A glutamate on a helix of the target, a TetR family transcriptional regulator from Actinomycetes, stood out beside a largely nonpolar patch in the binding site. The binder was a nanobody (VHH). All complexes here were modelled, and all binding outcomes were predictions drawn from them, not measurements.

Target sequence: MTSDVASRLRRAPRQERSRAMVDRILDAGEQMLIAHGFDGASTNRIAAAAGISPGSLYQYFPNKDAIAAAVIDRFSDQLSARVAARVSERLDQPAPDYVRESIAALIEALDVHPEFLRAVMEQTPRLGTGSKLVAFEQRIGELTVAYLTINKRQVRTDVTVDVAAWMLVRMVEHLCVRYILDQPSIEREKFIDEVTLMALNYLRPWPTPPEDCFGSPR

Starting nanobody, numbered sequentially rather than by an antibody scheme: QVQLQESGGGLVQAGGSLRLSCAASGRTSSAALMGWFRQAPGKEREFVTAIAISFDITNYADSVKGRFTISRDNAKNTAYLQMNSLKPEDTAVYYCAGIFSDPNNPGRLFLYWGQGTQVTVSS

Backbone model:
Amino acid sequence: MTSDVASRLRRAPRQERSRAMVDRILDAGEQMLIAHGFDGASTNRIAAAAGISPGSLYQYFPNKDAIAAAVIDRFSDQLSARVAARVSERLDQPAPDYVRESIAALIEALDVHPEFLRAVMEQTPRLGTGSKLVAFEQRIGELTVAYLTINKRQVRTDVTVDVAAWMLVRMVEHLCVRYILDQPSIEREKFIDEVTLMALNYLRPWPTPPEDCFGSPR
Amino acid sequence: QVQLQESGGGLVQAGGSLRLSCAASGRTSSAALMGWFRQAPGKEREFVTAIAISFDITNYADSVKGRFTISRDNAKNTAYLQMNSLKPEDTAVYYCAGIFSDPNNPGRLFLYWGQGTQVTVSS
Repeated sequence: MTSDVASRLRRAPRQERSRAMVDRILDAGEQMLIAHGFDGASTNRIAAAAGISPGSLYQYFPNKDAIAAAVIDRFSDQLSARVAARVSERLDQPAPDYVRESIAALIEALDVHPEFLRAVMEQTPRLGTGSKLVAFEQRIGELTVAYLTINKRQVRTDVTVDVAAWMLVRMVEHLCVRYILDQPSIEREKFIDEVTLMALNYLRPWPTPPEDCFGSPR
Repeated sequence: QVQLQESGGGLVQAGGSLRLSCAASGRTSSAALMGWFRQAPGKEREFVTAIAISFDITNYADSVKGRFTISRDNAKNTAYLQMNSLKPEDTAVYYCAGIFSDPNNPGRLFLYWGQGTQVTVSS
């Protein structure tokens, strides 16, 4: 159980049985979000799906907002863990390999439960001031800043690594989410190649414009 | 605001060992990354090793693999670099690097550098 999920509990689980109950509640919450959307995913429905009374549910979570937020945070942690596992052996690997493997891992992870992804992204309101996948963005942001710092020679000198990581994480996340949900007529390997190209071109030094482009005086 | 302070540099004979420390102070949560870079005279700063703390991933430059070990003490916000089998080519100023979130803007990560500590390996 991650620290983000724990922060949304009414009380922290103290024993393995209590942690298993939190997982059952989150599994039930996920099912109810898919089946009924956020508005229809009442705490009574979640409790019934988890096989517990509403009173027992309230001992763990104060309302459905807390349950939905915890379900989304768990999903975000799973996404970041799958991306990290794909690239974790070599943070010093070349940018084309690192970027491509990261995008491929994210696409794979998002495609496991596309109906849940839709429930989160399109059918659940924002439950805080950040994005719906804020835990993913924070954790992958840390890894991306680490990668760019280690490989700073591959990054143009006129952008800081924190700005570059912020831009890249949001660009890649948005495009990958839309690819899974919208199912455009773009072959998967081609999509991955195109997003990889966008990320690499963003990181490369910009060429000096040719002198003739802007009517240079003679 | 985070301040990084290196210690433990000095003069050592080839084949010897040194242990560097980097302590982080100021307004901070735990680091997202702690690491070491080095800069020899007339050369660009180069990567030595780092640990990406959120994922417990450790990386080493090829030139130091098997000889250097990074470790950390999260309670003290301190990173350590154990340098064994030192060579004259390891002579450089060693800089600690750390990545921390801004407590006022949790989505913002900032890279901080220490002032550097000199390591000199004589033949």

That glutamate, target E142, met all three binder CDRs. Binder framework residues F37 and F47 lay against target I150, and binder E44 paired with target R153.

## Trial 1: I99H, L111Q

In CDR3, I99 had rested on target V145 and A146, and L111 on target T149. Together, I99H and L111Q were likely a large setback for predicted binding. No reliable pose emerged, but polar side chains may have been poor covers for this mostly nonpolar surface.

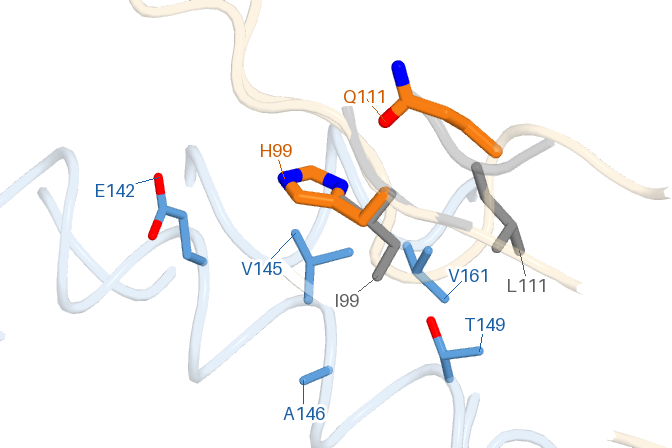
I99H and L111Q laid onto the earlier pose near target V145, A146 and T149, with old side chains gray, new ones orange and target residues blue. Each close-up shows one of several predicted models, with close polar atoms joined by dashes; the text goes by what most predictions agree on, which may be fewer bonds.

## Trial 2: S54R

S54 in CDR2 had hydrogen-bonded to target E142. Per the model, S54R probably enhanced recognition of the target, and it was kept. R54 formed a salt bridge with E142 and lay along target R139. The new charge pair apparently outweighed both the nearby positive charge of R139 and a lost hydrogen bond from binder N59 to the target L91 backbone.

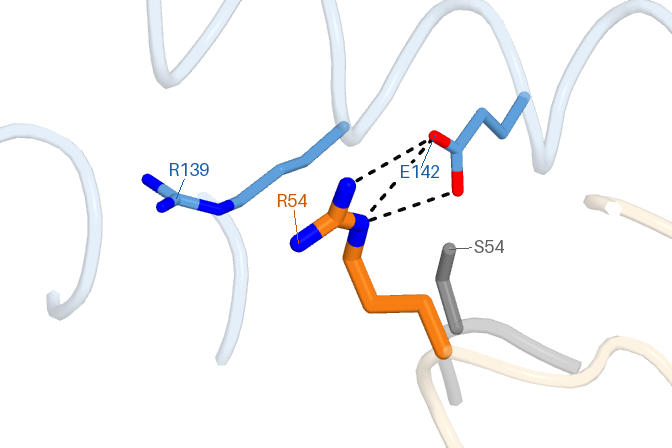
S54R with target R139 and E142.

## Trial 3: F110N, L111Y

In CDR3, F110 had made no lasting target contact, while L111 touched target T149. Our calculations indicated that F110N with L111Y strongly disfavored complex formation. The binder could not be placed with confidence, so contacts offered no explanation.

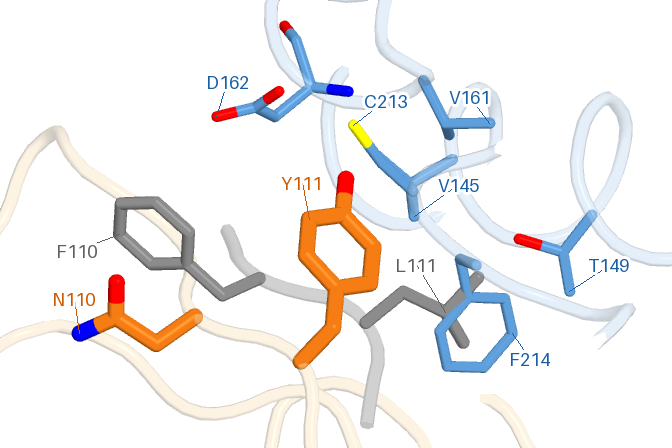
F110N and L111Y with target V145, T149, V161 and D162.

## Trial 4: F55Y, R108K

F55 in CDR2 had nestled among target S80, A84, R139 and L143, and R108 in CDR3 had formed a salt bridge with target D162. As far as predicted binding went, F55Y with R108K was highly detrimental. Although both replacements were conservative, the pose became uncertain. The added hydroxyl may have been hard to bury, or lysine may have paired less well with D162.

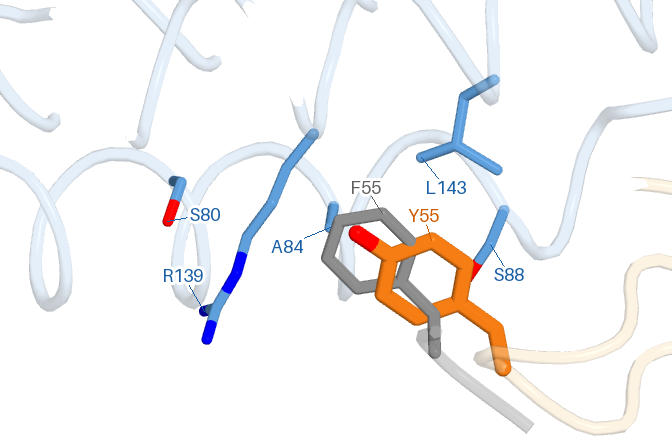
F55Y with target S80, A84, R139 and L143.

## Trial 5: F55V, R108F

The same two residues, facing the target's A84 patch and D162, became valine and phenylalanine. Predicted affinity was far lower than for the best design so far. Again there was no dependable pose. Losing the ring at 55, the charge at 108, or both could have been responsible.

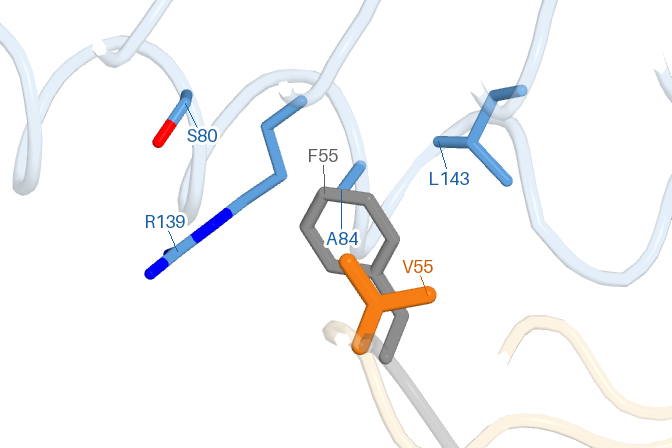
F55V with target S80, A84, R139 and L143.

## Trial 6: L111T

Binder L111, which leaned on target T149, was replaced alone. L111T seemed to leave predicted affinity about intact and was not adopted. T111 only grazed T149, while binder I99 picked up contact with target A146. Close packing at 111 thus appeared dispensable, though glutamine and tyrosine had not been tested alone.

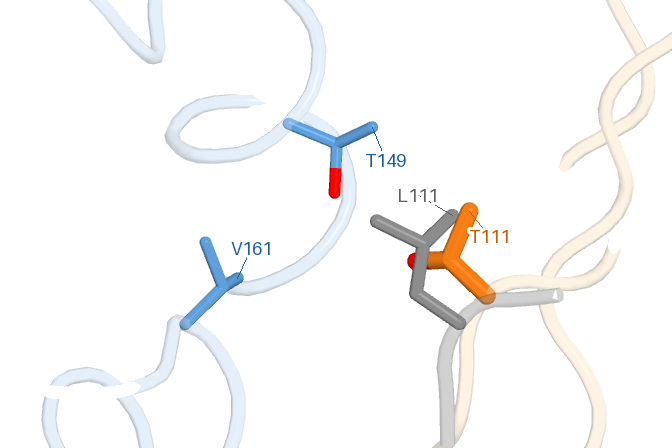
L111T with target T149 and V161.

## Trial 7: G107D

G107 in CDR3 had only brushed target W166. By the prediction, G107D was likely a wash, and glycine stayed. D107 also made little contact with W166 and found no charged partner, which probably explained the lack of effect.

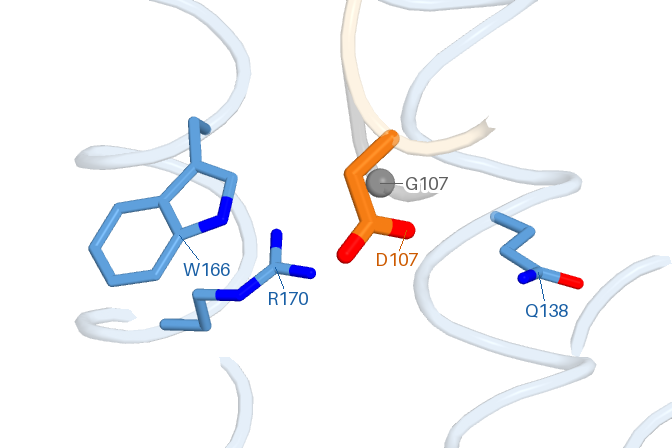
G107D with target Q138, W166 and R170.

## Trial 8: S30R, L33M, L109Y

In CDR1, S30 had lacked a steady partner and L33 had touched target A146; L109 in CDR3 had covered target E142 and V145. Per the model, S30R, L33M and L109Y together probably improved recognition, and all were carried forward. R30 added a salt bridge to E142, M33 reached target I150 as well as A146, and Y109 kept the leucine's partners. Charge pairing and wider nonpolar contact were both plausible reasons, but could not be separated.

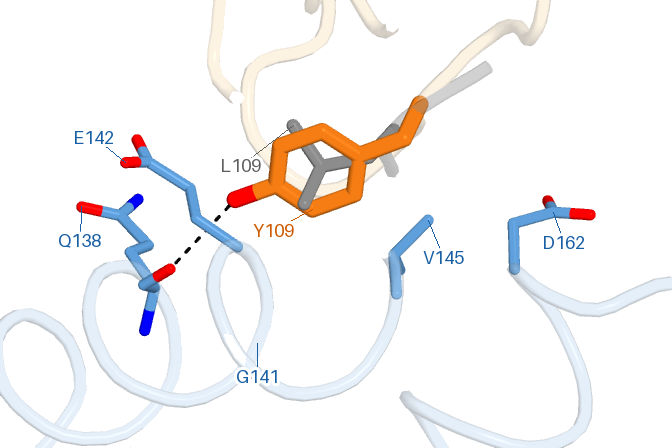
L109Y with target E142, V145 and D162.

## Trial 9: A32T, A52L

A32 in CDR1 had sat against target E142, and A52 in CDR2 had scarcely reached target L91 and L143. Our calculations indicated that A32T with A52L favored complex formation, so both were kept. T32 stayed on E142, while L52 packed against L91, L143 and target A146. Binder N59 and Y109 gained hydrogen bonds to the target backbone at S88 and E142, respectively. Leucine may have filled a nonpolar gap, although neither replacement was tested alone.

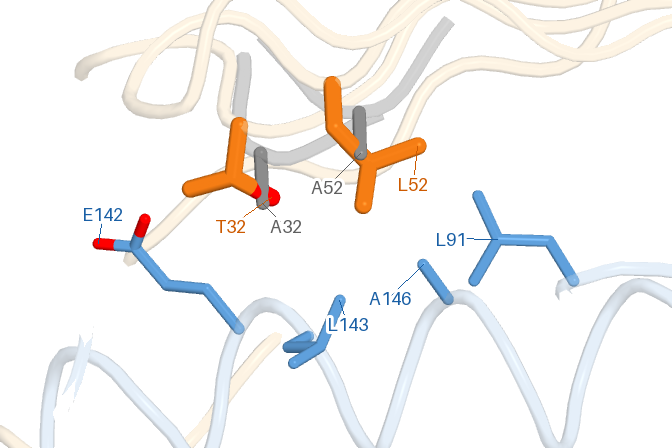
A32T and A52L with target L91, E142, L143 and A146.

## Trial 10: I99Y

Binder I99 had by now spanned target V145, A146 and T149. For modelled binding, I99Y was severely detrimental. Y99 hydrogen-bonded to T149 but left A146, and binder F37, F47 and F55 lost contact with target I150, D92 and S80, respectively. The ring may have been too bulky, shifting the binder at a cost the hydrogen bond could not repay. The histidine in trial 1 fitted that reading.

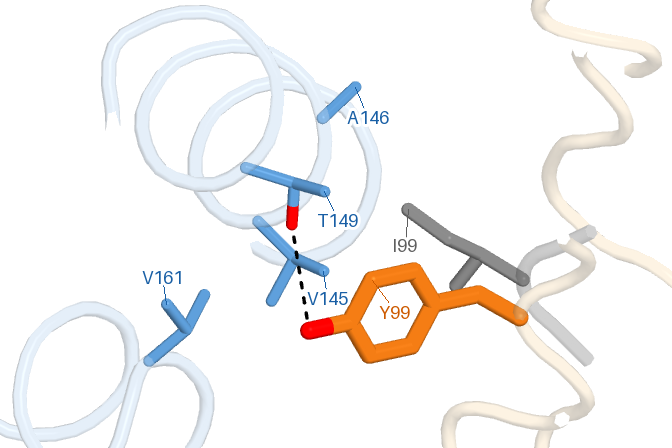
I99Y with target V145, A146 and T149.

## Trial 11: I57L, R108Y

I57 in CDR2 had touched target A84 and S88, while binder R108 paired with target D162. With I57L and R108Y, computed affinity fell far below that of the best design so far. L57 retained only S88, and Y108 had no persistent target contact. The lost salt bridge was a likely cause, though poorer packing at 57 could have contributed.

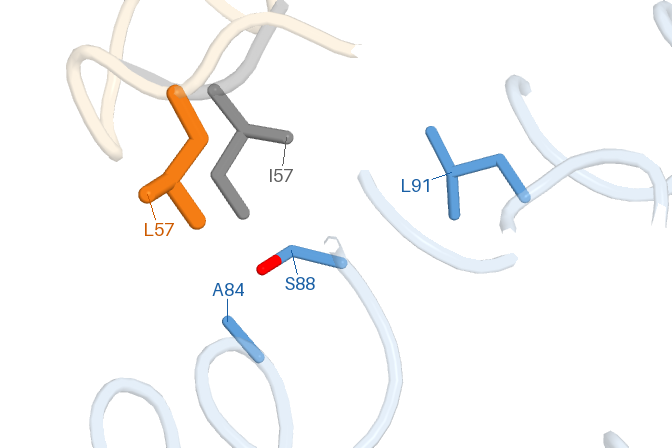
I57L with target A84, S88 and L91.

## Trial 12: I57T, G107D

Binder I57 still lay on target A84 and S88, and binder G107 skimmed target Q138, D162 and W166. In terms of predicted binding, I57T with G107D was beneficial, and both were retained. T57 hydrogen-bonded to the side chain and backbone of S88 and touched target E89. D107 now hydrogen-bonded to W166 and formed a salt bridge with target R170. Threonine seemed suited to the polar target loop. G107D alone had been neutral in an earlier design, so its new contacts probably depended on the surrounding replacements.

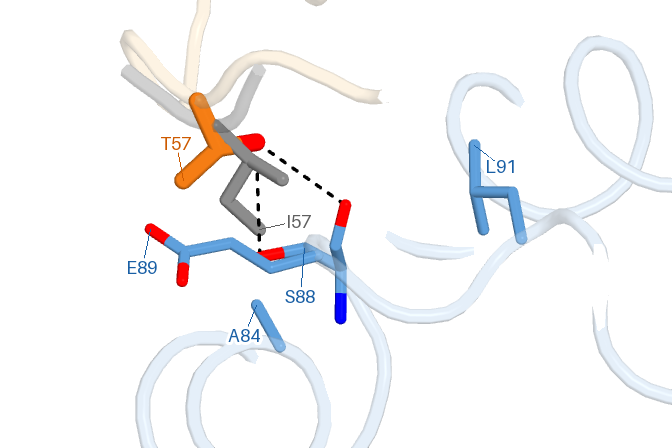
I57T with target A84, S88 and E89.

## Trial 13: F55L, D107N

Binder F55 had contacted target A84, R139 and L143, while binder D107 engaged target W166 and R170. F55L with D107N was likely a setback for predicted affinity. L55 lost R139. N107 lost the hydrogen bond to W166 and held R170 by a hydrogen bond instead of a salt bridge. Either the smaller side chain or the missing charge may have mattered.

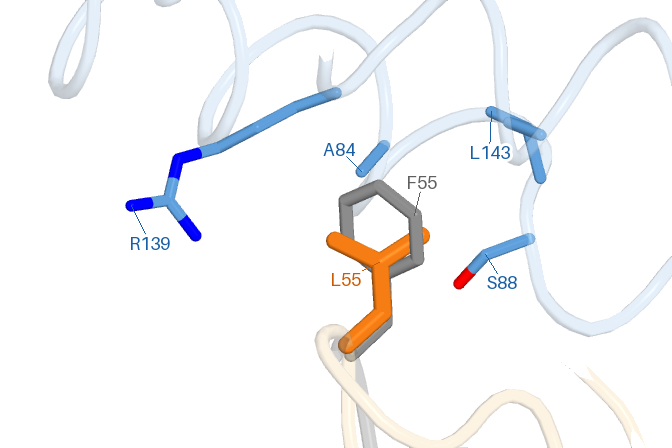
F55L with target A84, R139 and L143.

## Trial 14: M33F, R54E, R108F

Binder M33 had touched target A146, and binder R54 and R108 had paired with target E142 and D162, respectively. Per the model, M33F, R54E and R108F together probably impaired recognition. F33 added target I150, E54 switched to a salt bridge with target R139, and F108 lay against D162 and target W166. These gains apparently did not offset the lost arginine salt bridges, though no single replacement could be blamed.

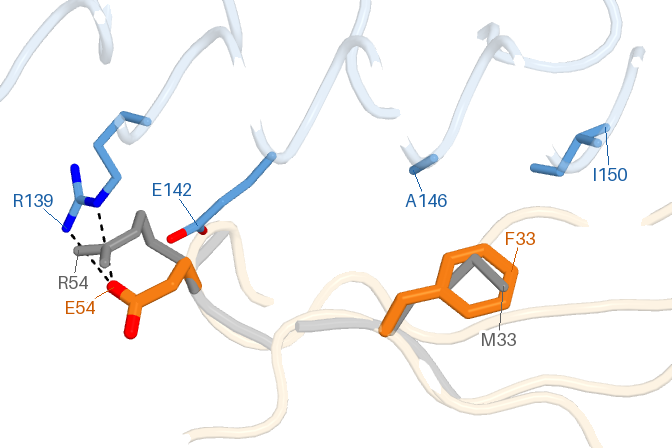
M33F and R54E with target R139, E142, A146 and I150.

## The resulting design

The best design overall came from trial 12 and was predicted to bind far better than the start, with a confidently modelled interface. It carried S30R, A32T, L33M, A52L, S54R, I57T, G107D and L109Y.

Final sequence: QVQLQESGGGLVQAGGSLRLSCAASGRTSRATMMGWFRQAPGKEREFVTAILIRFDTTNYADSVKGRFTISRDNAKNTAYLQMNSLKPEDTAVYYCAGIFSDPNNPDRYFLYWGQGTQVTVSS

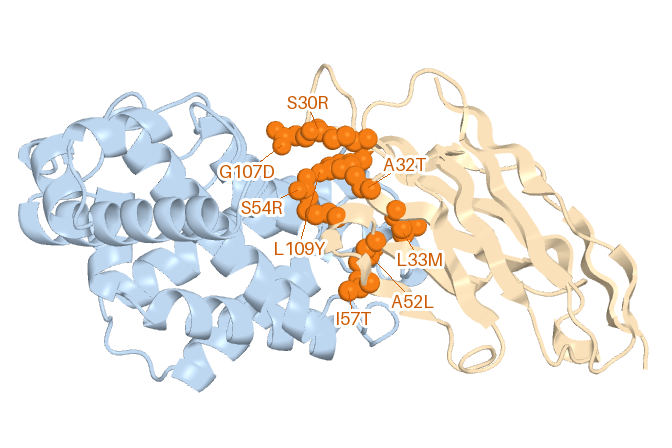
The whole final complex, with the target pale blue, the binder pale orange and side chains that differ from the start as orange spheres.

The predictions favored nonpolar cover for the target helices: binder I99 on V145 and T149, F55 on A84 and L143, M33 on A146, and F37 and F47 on I150. At the target's S88 to L91 loop, they favored packing by binder L52 and hydrogen bonds from T57 and N59. Around these lay complementary charges: binder R54 for target E142, R108 for D162, D107 for R170, and E44 for R153. Only S54R was isolated as a gain, and the salt bridge from binder R30 did not persist in the final model.

Binder position 111 tolerated a smaller side chain, but the predictions argued against a bulky ring at 99. They also favored keeping F55 and R108, since every variant replacing either fared worse, though always alongside other replacements.